# A helical minibinder against a hemerythrin-like protein from Terriglobia

The starting design was an 88-residue minibinder that rested its first and second helices against a largely helical face of its target, a hemerythrin-like metal-binding protein from Terriglobia. All structures and outcomes described here were computed, and experiments might show different effects on binding.

Target sequence: MTDMPLFKWTKAHAVFVNEVDAQHQNLFRMADELHRAILGGADTARTLELLKALIAAAEDHFTYEERLMRASEYAAYPWHKQQHDTVRKRAAQFVPRIESGEGEAAILLLEFLSGWLKDHTSLTDRMLGAHLRNYYRLRSLAS

Starting binder sequence: DDEDDDEEEELLEELIDHVYFLMAKAIAKLMKKIKELDDDDDEEYDNLSPRKKRLLRLMKKFDDYATNPDSSTEEIIELYLEILDAVQ

This is the structural model for those sequences.
């Protein structure tokens, strides 16, 4: 048995915008908690509780980033929102499957989330981070 | 001296950030051009103009890079240049 977390935020995942990085760290922590609960034999009710909390936190995070993108006039907002909408759709498909007791549905969703968290904090959010840092720098110079 | 090393690392990070900043702008232009061509073309893929097919392939290539973290900075720059050429 390995002790390595499936979901561990590191400096490599940083986009260097404090609140965004804080929300990413929280999502990684919640995903790790869910993963460890499943490995520890959590029943369906506990698994759903943790999963629904993670989904709610992800939705809050997506909404926060989307507000920042609109407020800063981020040109790639439509593309970035599509990445968020993919996750929203996938989560909506998996919750009923887990509620019905489908055997591997929770681990399949975790595998999807593992890939998504890694990908989202690389190119997708590095582009947003670069935009936001430039936006804040220009506003600081204009003041 | 550790100040010189810190300055070189900061410059490299700034250059990498600029690459990501440029790509965000390029993707915005690509999406805008694709939308403009939708107003003029049939929605069936096989009936799309060669230019629209190229723009959609570039959009797909970018999406693949976004879902595969192995892309290098050089590959991202090359894609940026391809997108700029296609959307002019």
């Amino acid at each position: 048995m390995t002790d390595m977390p499936l979901f561990k935020w590191t400096k490599a995942h940083a986009v260097f915008v404090n609140e965004v990085d804080a929300q990413h760290q929280n999502l990684f922590r919640m995903a790790d908690e869910l993963h460890r609960a499943i490995l520890g034999g959590a029943d369906t009710a506990r698994t759903l509780e943790l999963l629904k909390a993670l989904i709610a936190a992800a939705e809050d995070h997506f909404t926060y980033e989307e507000r920042l993108m609109r407020a800063s006039e981020y040109a790639a907002y439509p593309w970035h929102k599509q990445q968020h909408d993919t996750v929203r759709k996938r989560a909506a498909q998996f919750v009923p499957r887990i509620e019905s007791g489908e055997g591997e549905a929770a681990i399949l969703l975790l595998e999807f989330l593992s890939g998504w968290l890694k990908d989202h904090t690389s190119l997708t959010d590095r582009m947003l981070g670069a935009h936001l840092r430039n936006y804040y720098r220009l506003r600081s110079l204009a003041s | 001296d550790d100040e010189d090393d810190d300055e070189e690392e900061e410059l490299l990070e700034e250059l990498i950030d600029h690459v990501y900043f440029l790509m965000a702008k390029a993707i915005a232009k690509l999406m805008k051009k694709i939308k403009e061509l939708d107003d003029d073309d049939d929605e069936e893929y096989d009936n799309l103009s060669p230019r629209k097919k190229r723009l959609l392939r570039l959009m797909k290539k970018f999406d693949d890079y976004a879902t595969n973290p192995d892309s290098s900075t050089e590959e991202i720059i090359e894609l940026y240049l391809e997108i700029l050429d296609a959307v002019q």

Along the binder's first helix, D17 formed a salt bridge with the target's R133, Y20 lay across L123, R126 and M127, and F21 met A130 and N134. Further along, binder residues M23, A24, I27, A28 and M31 covered target residues M127, Y74, A75, P78 and W79. From the second helix, M59, F62 and A66 gathered around the target's W79, to which D63 made a hydrogen bond.

Each trial made replacements in the binder and was compared with the running best, initially the starting design.

## Trial 1: D17V + A66L

Following D17V + A66L, the target was predicted to be bound far more weakly than by the running best. D17 had paired with the target's R133, and A66 had sat against W79. Valine cannot form a salt bridge, and leucine needs much more room than alanine. Either could have mattered, but the variant had no reliable pose from which to judge.

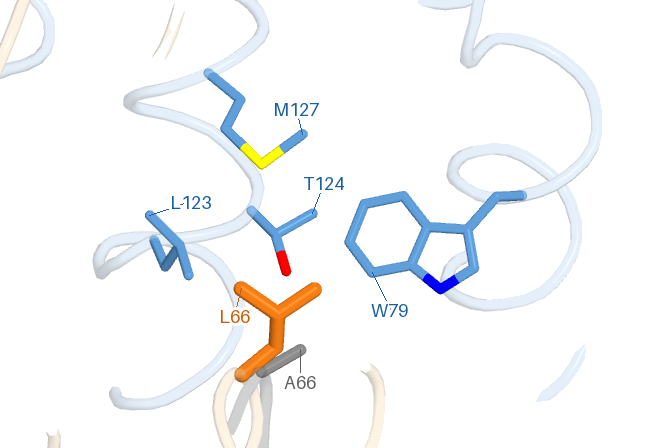
Binder replacement A66L near target W79, L123, T124 and M127, with the old side chain gray, the new one orange and the target's residues blue. Throughout, dashed lines are the polar contacts of just the one model drawn; the description keeps to bonds found in a majority of the models.

## Trial 2: I16G + I27T

The computed effect of I16G + I27T was strongly unfavorable. I16 had only grazed the target's R126, and glycine made no steady contact. T27 still touched W79, as isoleucine had, and binder D17 and T67 picked up contacts with target A130 and D119. The contacts hardly explained so large a loss. Glycine may have loosened the helix, or threonine's hydroxyl may have suited a nonpolar site poorly.

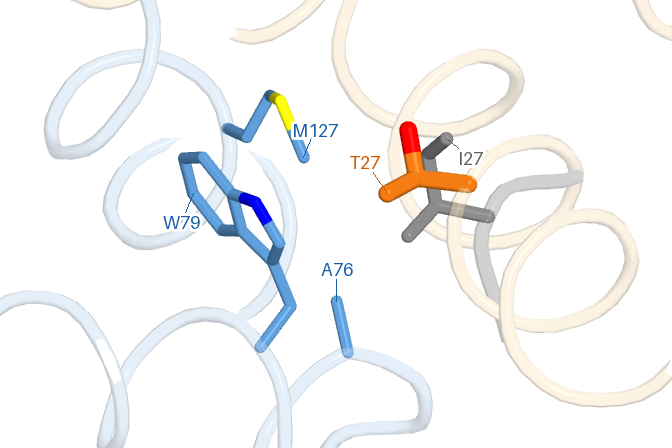
Binder replacement I27T beside target A76, W79 and M127.

## Trial 3: Y20K + M23A

With Y20K + M23A, predicted affinity fell sharply. Y20 had spread over the target's L123, R126 and M127, and M23 had also leaned on M127. The variant could not be placed with confidence. The pair probably stripped nonpolar cover from this patch, while lysine would have brought a positive charge near R126.

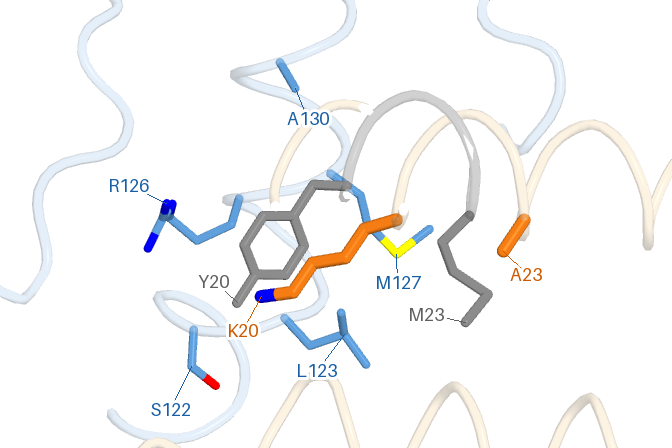
Binder replacements Y20K + M23A, laid onto the earlier design's pose, near target L123, R126 and M127.

## Trial 4: M23P + F62A

After M23P + F62A, the target was expected to be held much less tightly, and no dependable pose emerged. M23 had contacted the target's M127, while F62 had reached W79, L123 and M127. Proline lacks the backbone hydrogen that a helix needs, and alanine could have left a hollow where the ring had been. Their shares of the loss could not be separated.

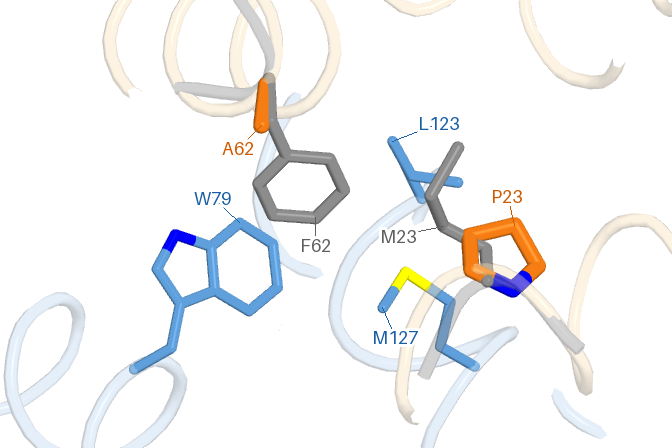
Binder replacements M23P + F62A with target W79, L123 and M127.

## Trial 5: A28Y + A66Y

The modelled effect of A28Y + A66Y on binding was a large loss. Y28 kept alanine's contact with the target's A75, and Y66 extended beyond W79 to D119 and L123. Binder E13 also gained a salt bridge with target R126. More contact thus did not mean a better design, perhaps because bulky rings at closely approaching positions disturbed the seating of the helices.

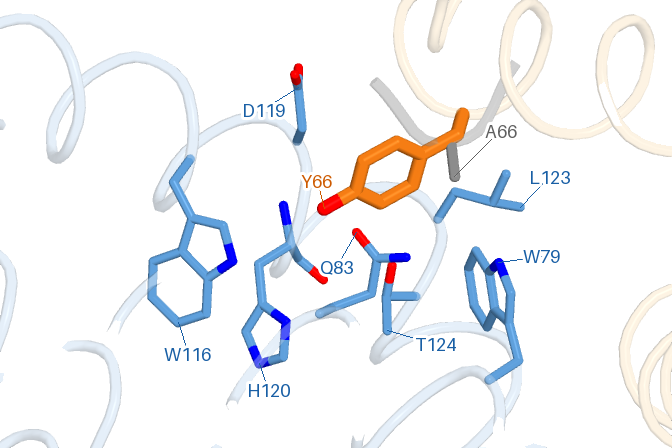
Binder replacement A66Y among target residues including W79, D119 and L123.

## Trial 6: I27M + F62Q

When the binder carried I27M + F62Q, its computed affinity dropped steeply. M27 added the target's M127 to isoleucine's contact with W79. Q62 retained W79 and L123 but lost M127, and binder A66 came away from W79. A polar amide among these nonpolar side chains was a plausible cause, although the flexible methionine may also have contributed.

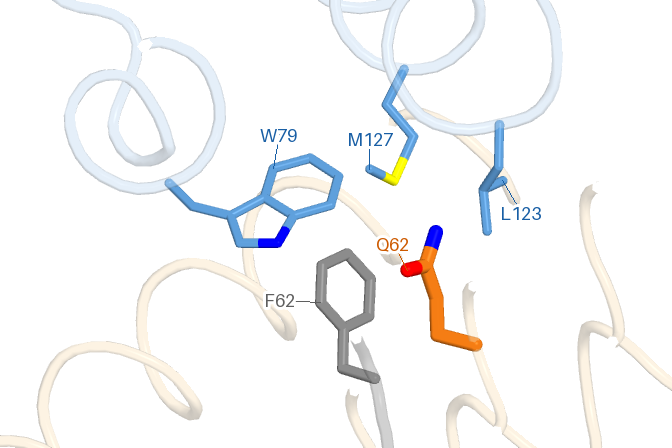
Binder replacement F62Q near target W79, L123 and M127.

## Trial 7: A66N + P69K

Following A66N + P69K, predicted binding was weaker than for the running best. N66 kept the contact with the target's W79, reached L123, and formed hydrogen bonds to Q83 and T124. In the binder's loop, P69 had brushed target K118, D119 and S122, whereas K69 lay against K118. The new hydrogen bonds may not have repaid the cost of removing water from the amide, and the neighboring lysines may have repelled each other.

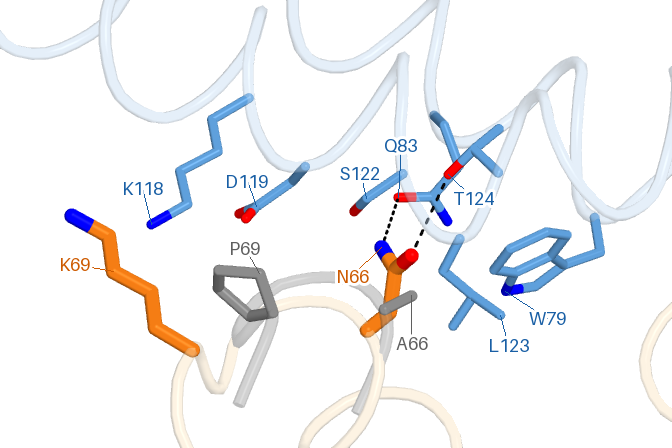
Binder replacements A66N + P69K with target residues including W79, Q83, K118 and T124.

## Trial 8: D63N + T67D

The computed effect of D63N + T67D was essentially nil. N63 preserved the hydrogen bond to the target's W79, suggesting that this interaction did not need a charge. T67 had scarcely reached target D119, and D67 placed a like charge near it. Binder M59 also lost contact with W79. These apparent drawbacks were either small or offset, and the pair was not kept.

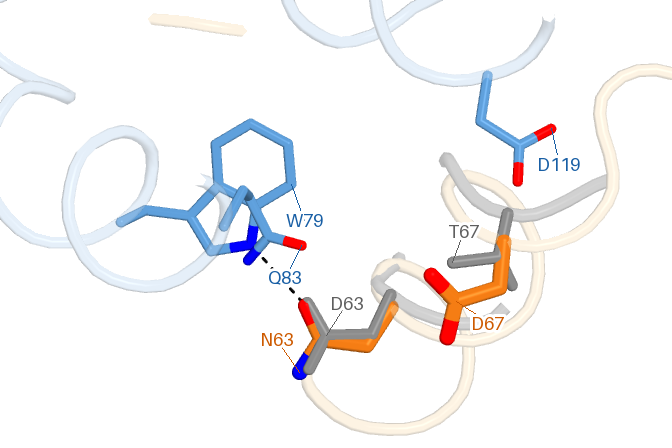
Binder replacements D63N + T67D near target W79, Q83 and D119.

## Trial 9: Y20F + D63A

With Y20F + D63A, modelled affinity fell. F20 covered the target's L123, R126 and M127 as tyrosine had, and binder T67 gained contact with D119. A63, however, lost the hydrogen bond to W79 and was left at the edge of contact. Since asparagine had kept that bond without an overall penalty, its loss was a likely explanation, though the missing tyrosine hydroxyl could not be excluded.

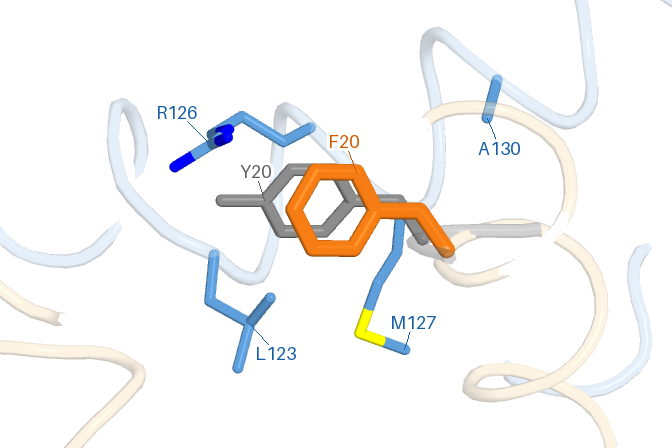
Binder replacement Y20F against target L123, R126, M127 and A130.

## Trial 10: A24K + M31Q

After A24K + M31Q, the target was predicted to be bound much more poorly, with no trustworthy pose. A24 had nestled against the target's Y74 and M127, and M31 had rested on P78 and W79. Lysine would have pushed a long, charged chain into a space occupied by a methyl group, while glutamine would have made a nonpolar contact polar.

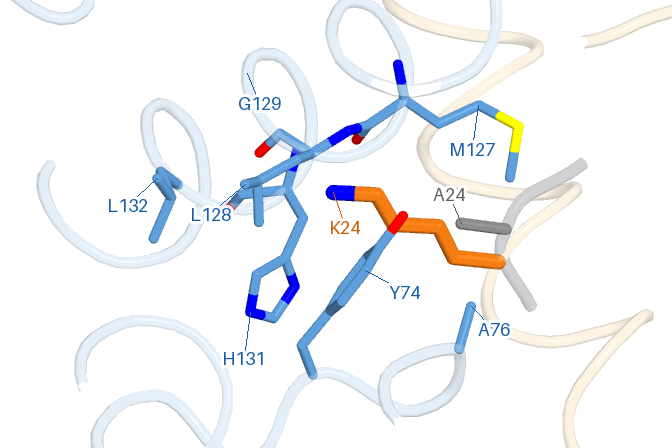
Binder replacement A24K, laid onto the earlier design's pose, near target Y74, A76, M127 and H131.

## Trial 11: A24W + T67Y

The predicted effect of A24W + T67Y was severely unfavorable, and the binder's placement was again uncertain. Large rings replaced A24, next to the target's Y74 and M127, and T67, on the fringe of D119. Both lysine and tryptophan at position 24 had now accompanied large losses. This suggested limited room there, although neither was tried alone.

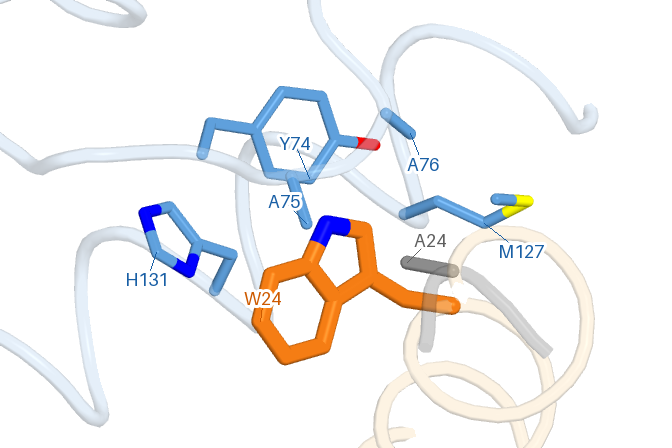
Binder replacement A24W near target Y74, A75, A76, M127 and H131.

## Trial 12: A66S + I76T

When the binder carried A66S + I76T, its expected affinity declined. S66 touched the target's L123 as well as W79. In the binder's third helix, I76 had lightly touched L123, and threonine made no lasting contact. Binder D17 and Y65 gained contacts with target A130 and L123. Both replacements added hydroxyls near a nonpolar patch, which may have outweighed these gains.

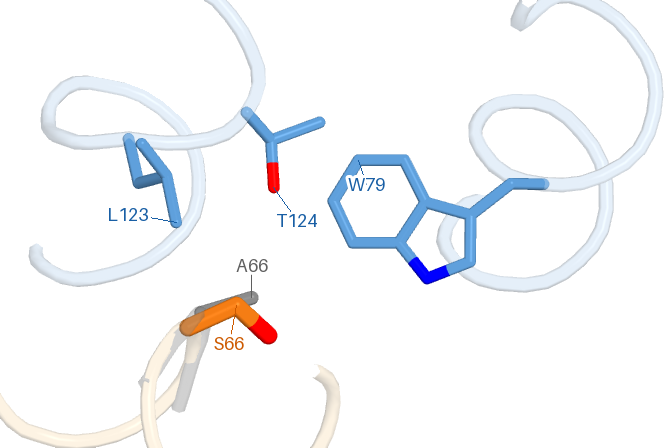
Binder replacement A66S beside target W79, L123 and T124.

## Trial 13: D17E + F62L

Following D17E + F62L, the target was predicted to be bound better, and this variant became the running best. E17 maintained the salt bridge with the target's R133 using a longer side chain. L62 kept W79 but gave up phenylalanine's contacts with L123 and M127. Meanwhile, binder I27 reached M127 and M59 left W79.

Leucine, unlike the alanine and glutamine tried earlier, supplied substantial nonpolar bulk, and it may have let the helices settle more comfortably than phenylalanine did. Glutamate also favors helices more than aspartate does. Neither replacement could be credited alone.

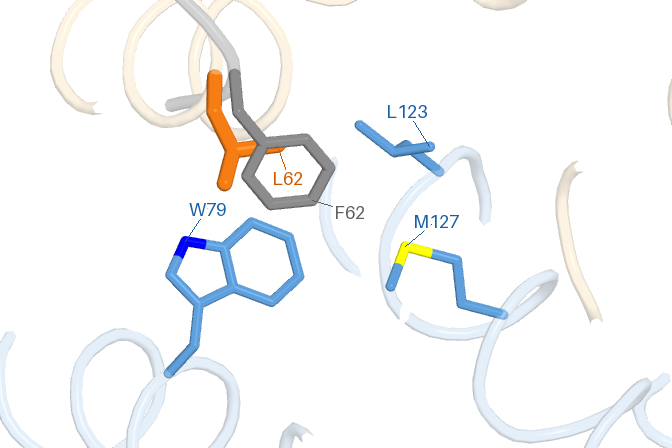
Binder replacement F62L with target W79, L123 and M127.

## Trial 14: F21Y + I27V

The computed effect of F21Y + I27V was negligible, so the running best stood. In that design, F21 lay against the target's A130, H131 and N134. Tyrosine retained these contacts and added a hydrogen bond to N134. The shorter V27 kept W79 but no longer reached M127. A gain and a loss may have cancelled, or both may have been minor.

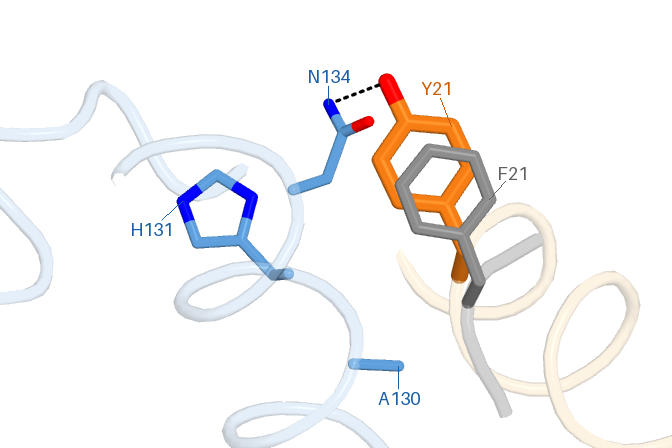
Binder replacement F21Y beside target A130, H131 and N134.

## Trial 15: A28T + Y65W

With A28T + Y65W, predicted affinity fell far below that of the running best, and no convincing pose was found. A28 had faced the target's loop at A75, while Y65 had only skimmed L123. Threonine is branched and less suited to a helix than alanine. As with tyrosine at position 28, crowding was a possible cause, but the larger W65 could also have been responsible.

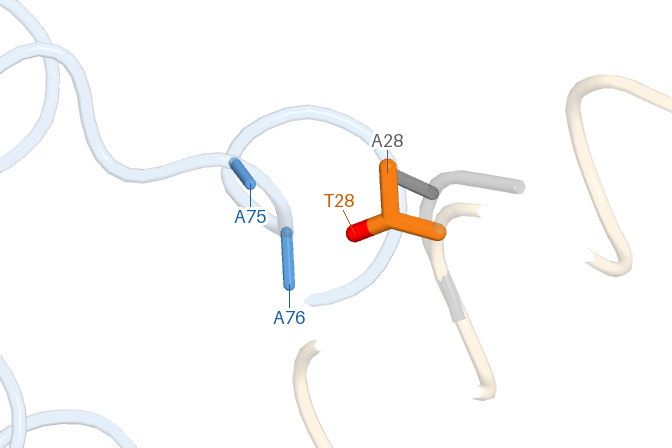
Binder replacement A28T, laid onto the earlier design's pose, near target A75 and A76.

## Trial 16: Y20I + I27Q

After Y20I + I27Q, modelled binding was much weaker. In the running best, Y20 covered the target's L123, R126 and M127 and also hydrogen-bonded to R126. Isoleucine lost that bond and the L123 contact. Q27 remained on W79 but lost M127, and binder M31 slipped off W79. Together, the replacements appeared to thin the cover over the target's nonpolar center.

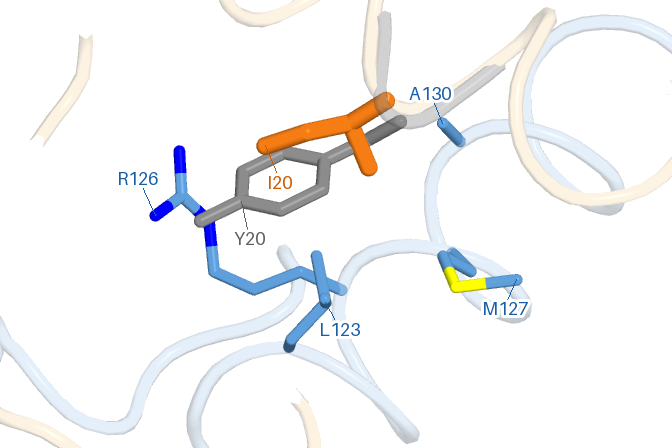
Binder replacement Y20I near target L123, R126, M127 and A130.

## Trial 17: F21Y + P69S

The predicted effect of F21Y + P69S was favorable, and the variant became the running best. Y21 again added a hydrogen bond to the target's N134. P69 had rested on K118, whereas S69 also contacted D119 and hydrogen-bonded to it through both backbone and side chain. Serine offers a backbone NH and a hydroxyl, both absent from proline and well suited to a carboxylate.

Because F21Y had brought no net gain alongside I27V, serine was a plausible source of the improvement. Valine might, however, have masked a benefit from tyrosine.

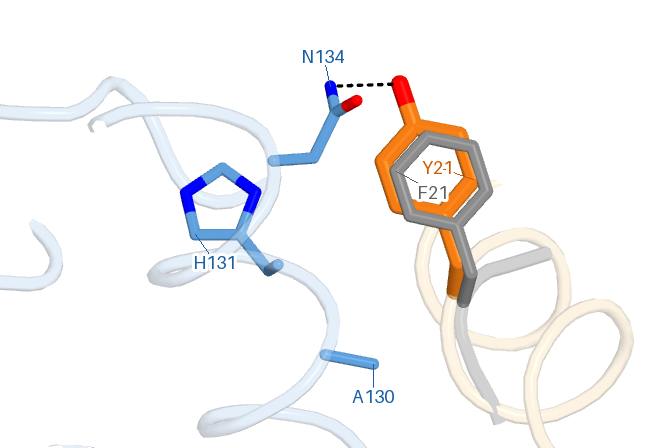
Binder replacement F21Y with target A130, H131 and N134.

## The final design

The best design overall carried D17E + F21Y + F62L + P69S. It had a confidently modelled interface and was predicted to bind better than the starting design.

Final binder sequence: DDEDDDEEEELLEELIEHVYYLMAKAIAKLMKKIKELDDDDDEEYDNLSPRKKRLLRLMKKLDDYATNSDSSTEEIIELYLEILDAVQ

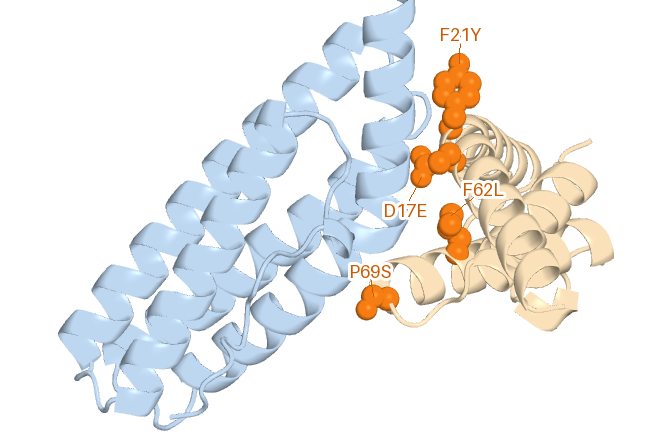
The whole final complex, with the target pale blue, the binder pale orange and the side chains that differ from the start as orange spheres.

## What this target wants from a binder

The predictions favored nonpolar cover over the target's W79, L123 and M127. The binder supplied it with tyrosine at 20, methionine at 23 and 31, isoleucine at 27 and leucine at 62, with I76 adding a contact to L123. Valine at 27 appeared tolerable. Alanine was favored at 24 and 28, facing the target's Y74 to A76 loop, and at 66, beside W79.

Around this center, the predictions favored well-matched polar groups: an acid at binder position 17 for the target's R133, tyrosine at 21 for N134, aspartate or asparagine at 63 for W79, and serine at 69 for D119.

The changes to avoid were bulkier or polar side chains at the alanine positions, polar replacements at 27 and 62, loss of the ring at 20, and glycine or proline within the first helix. Since replacements were always made in pairs, these preferences remain inferences, and added contacts alone were a poor guide to predicted binding.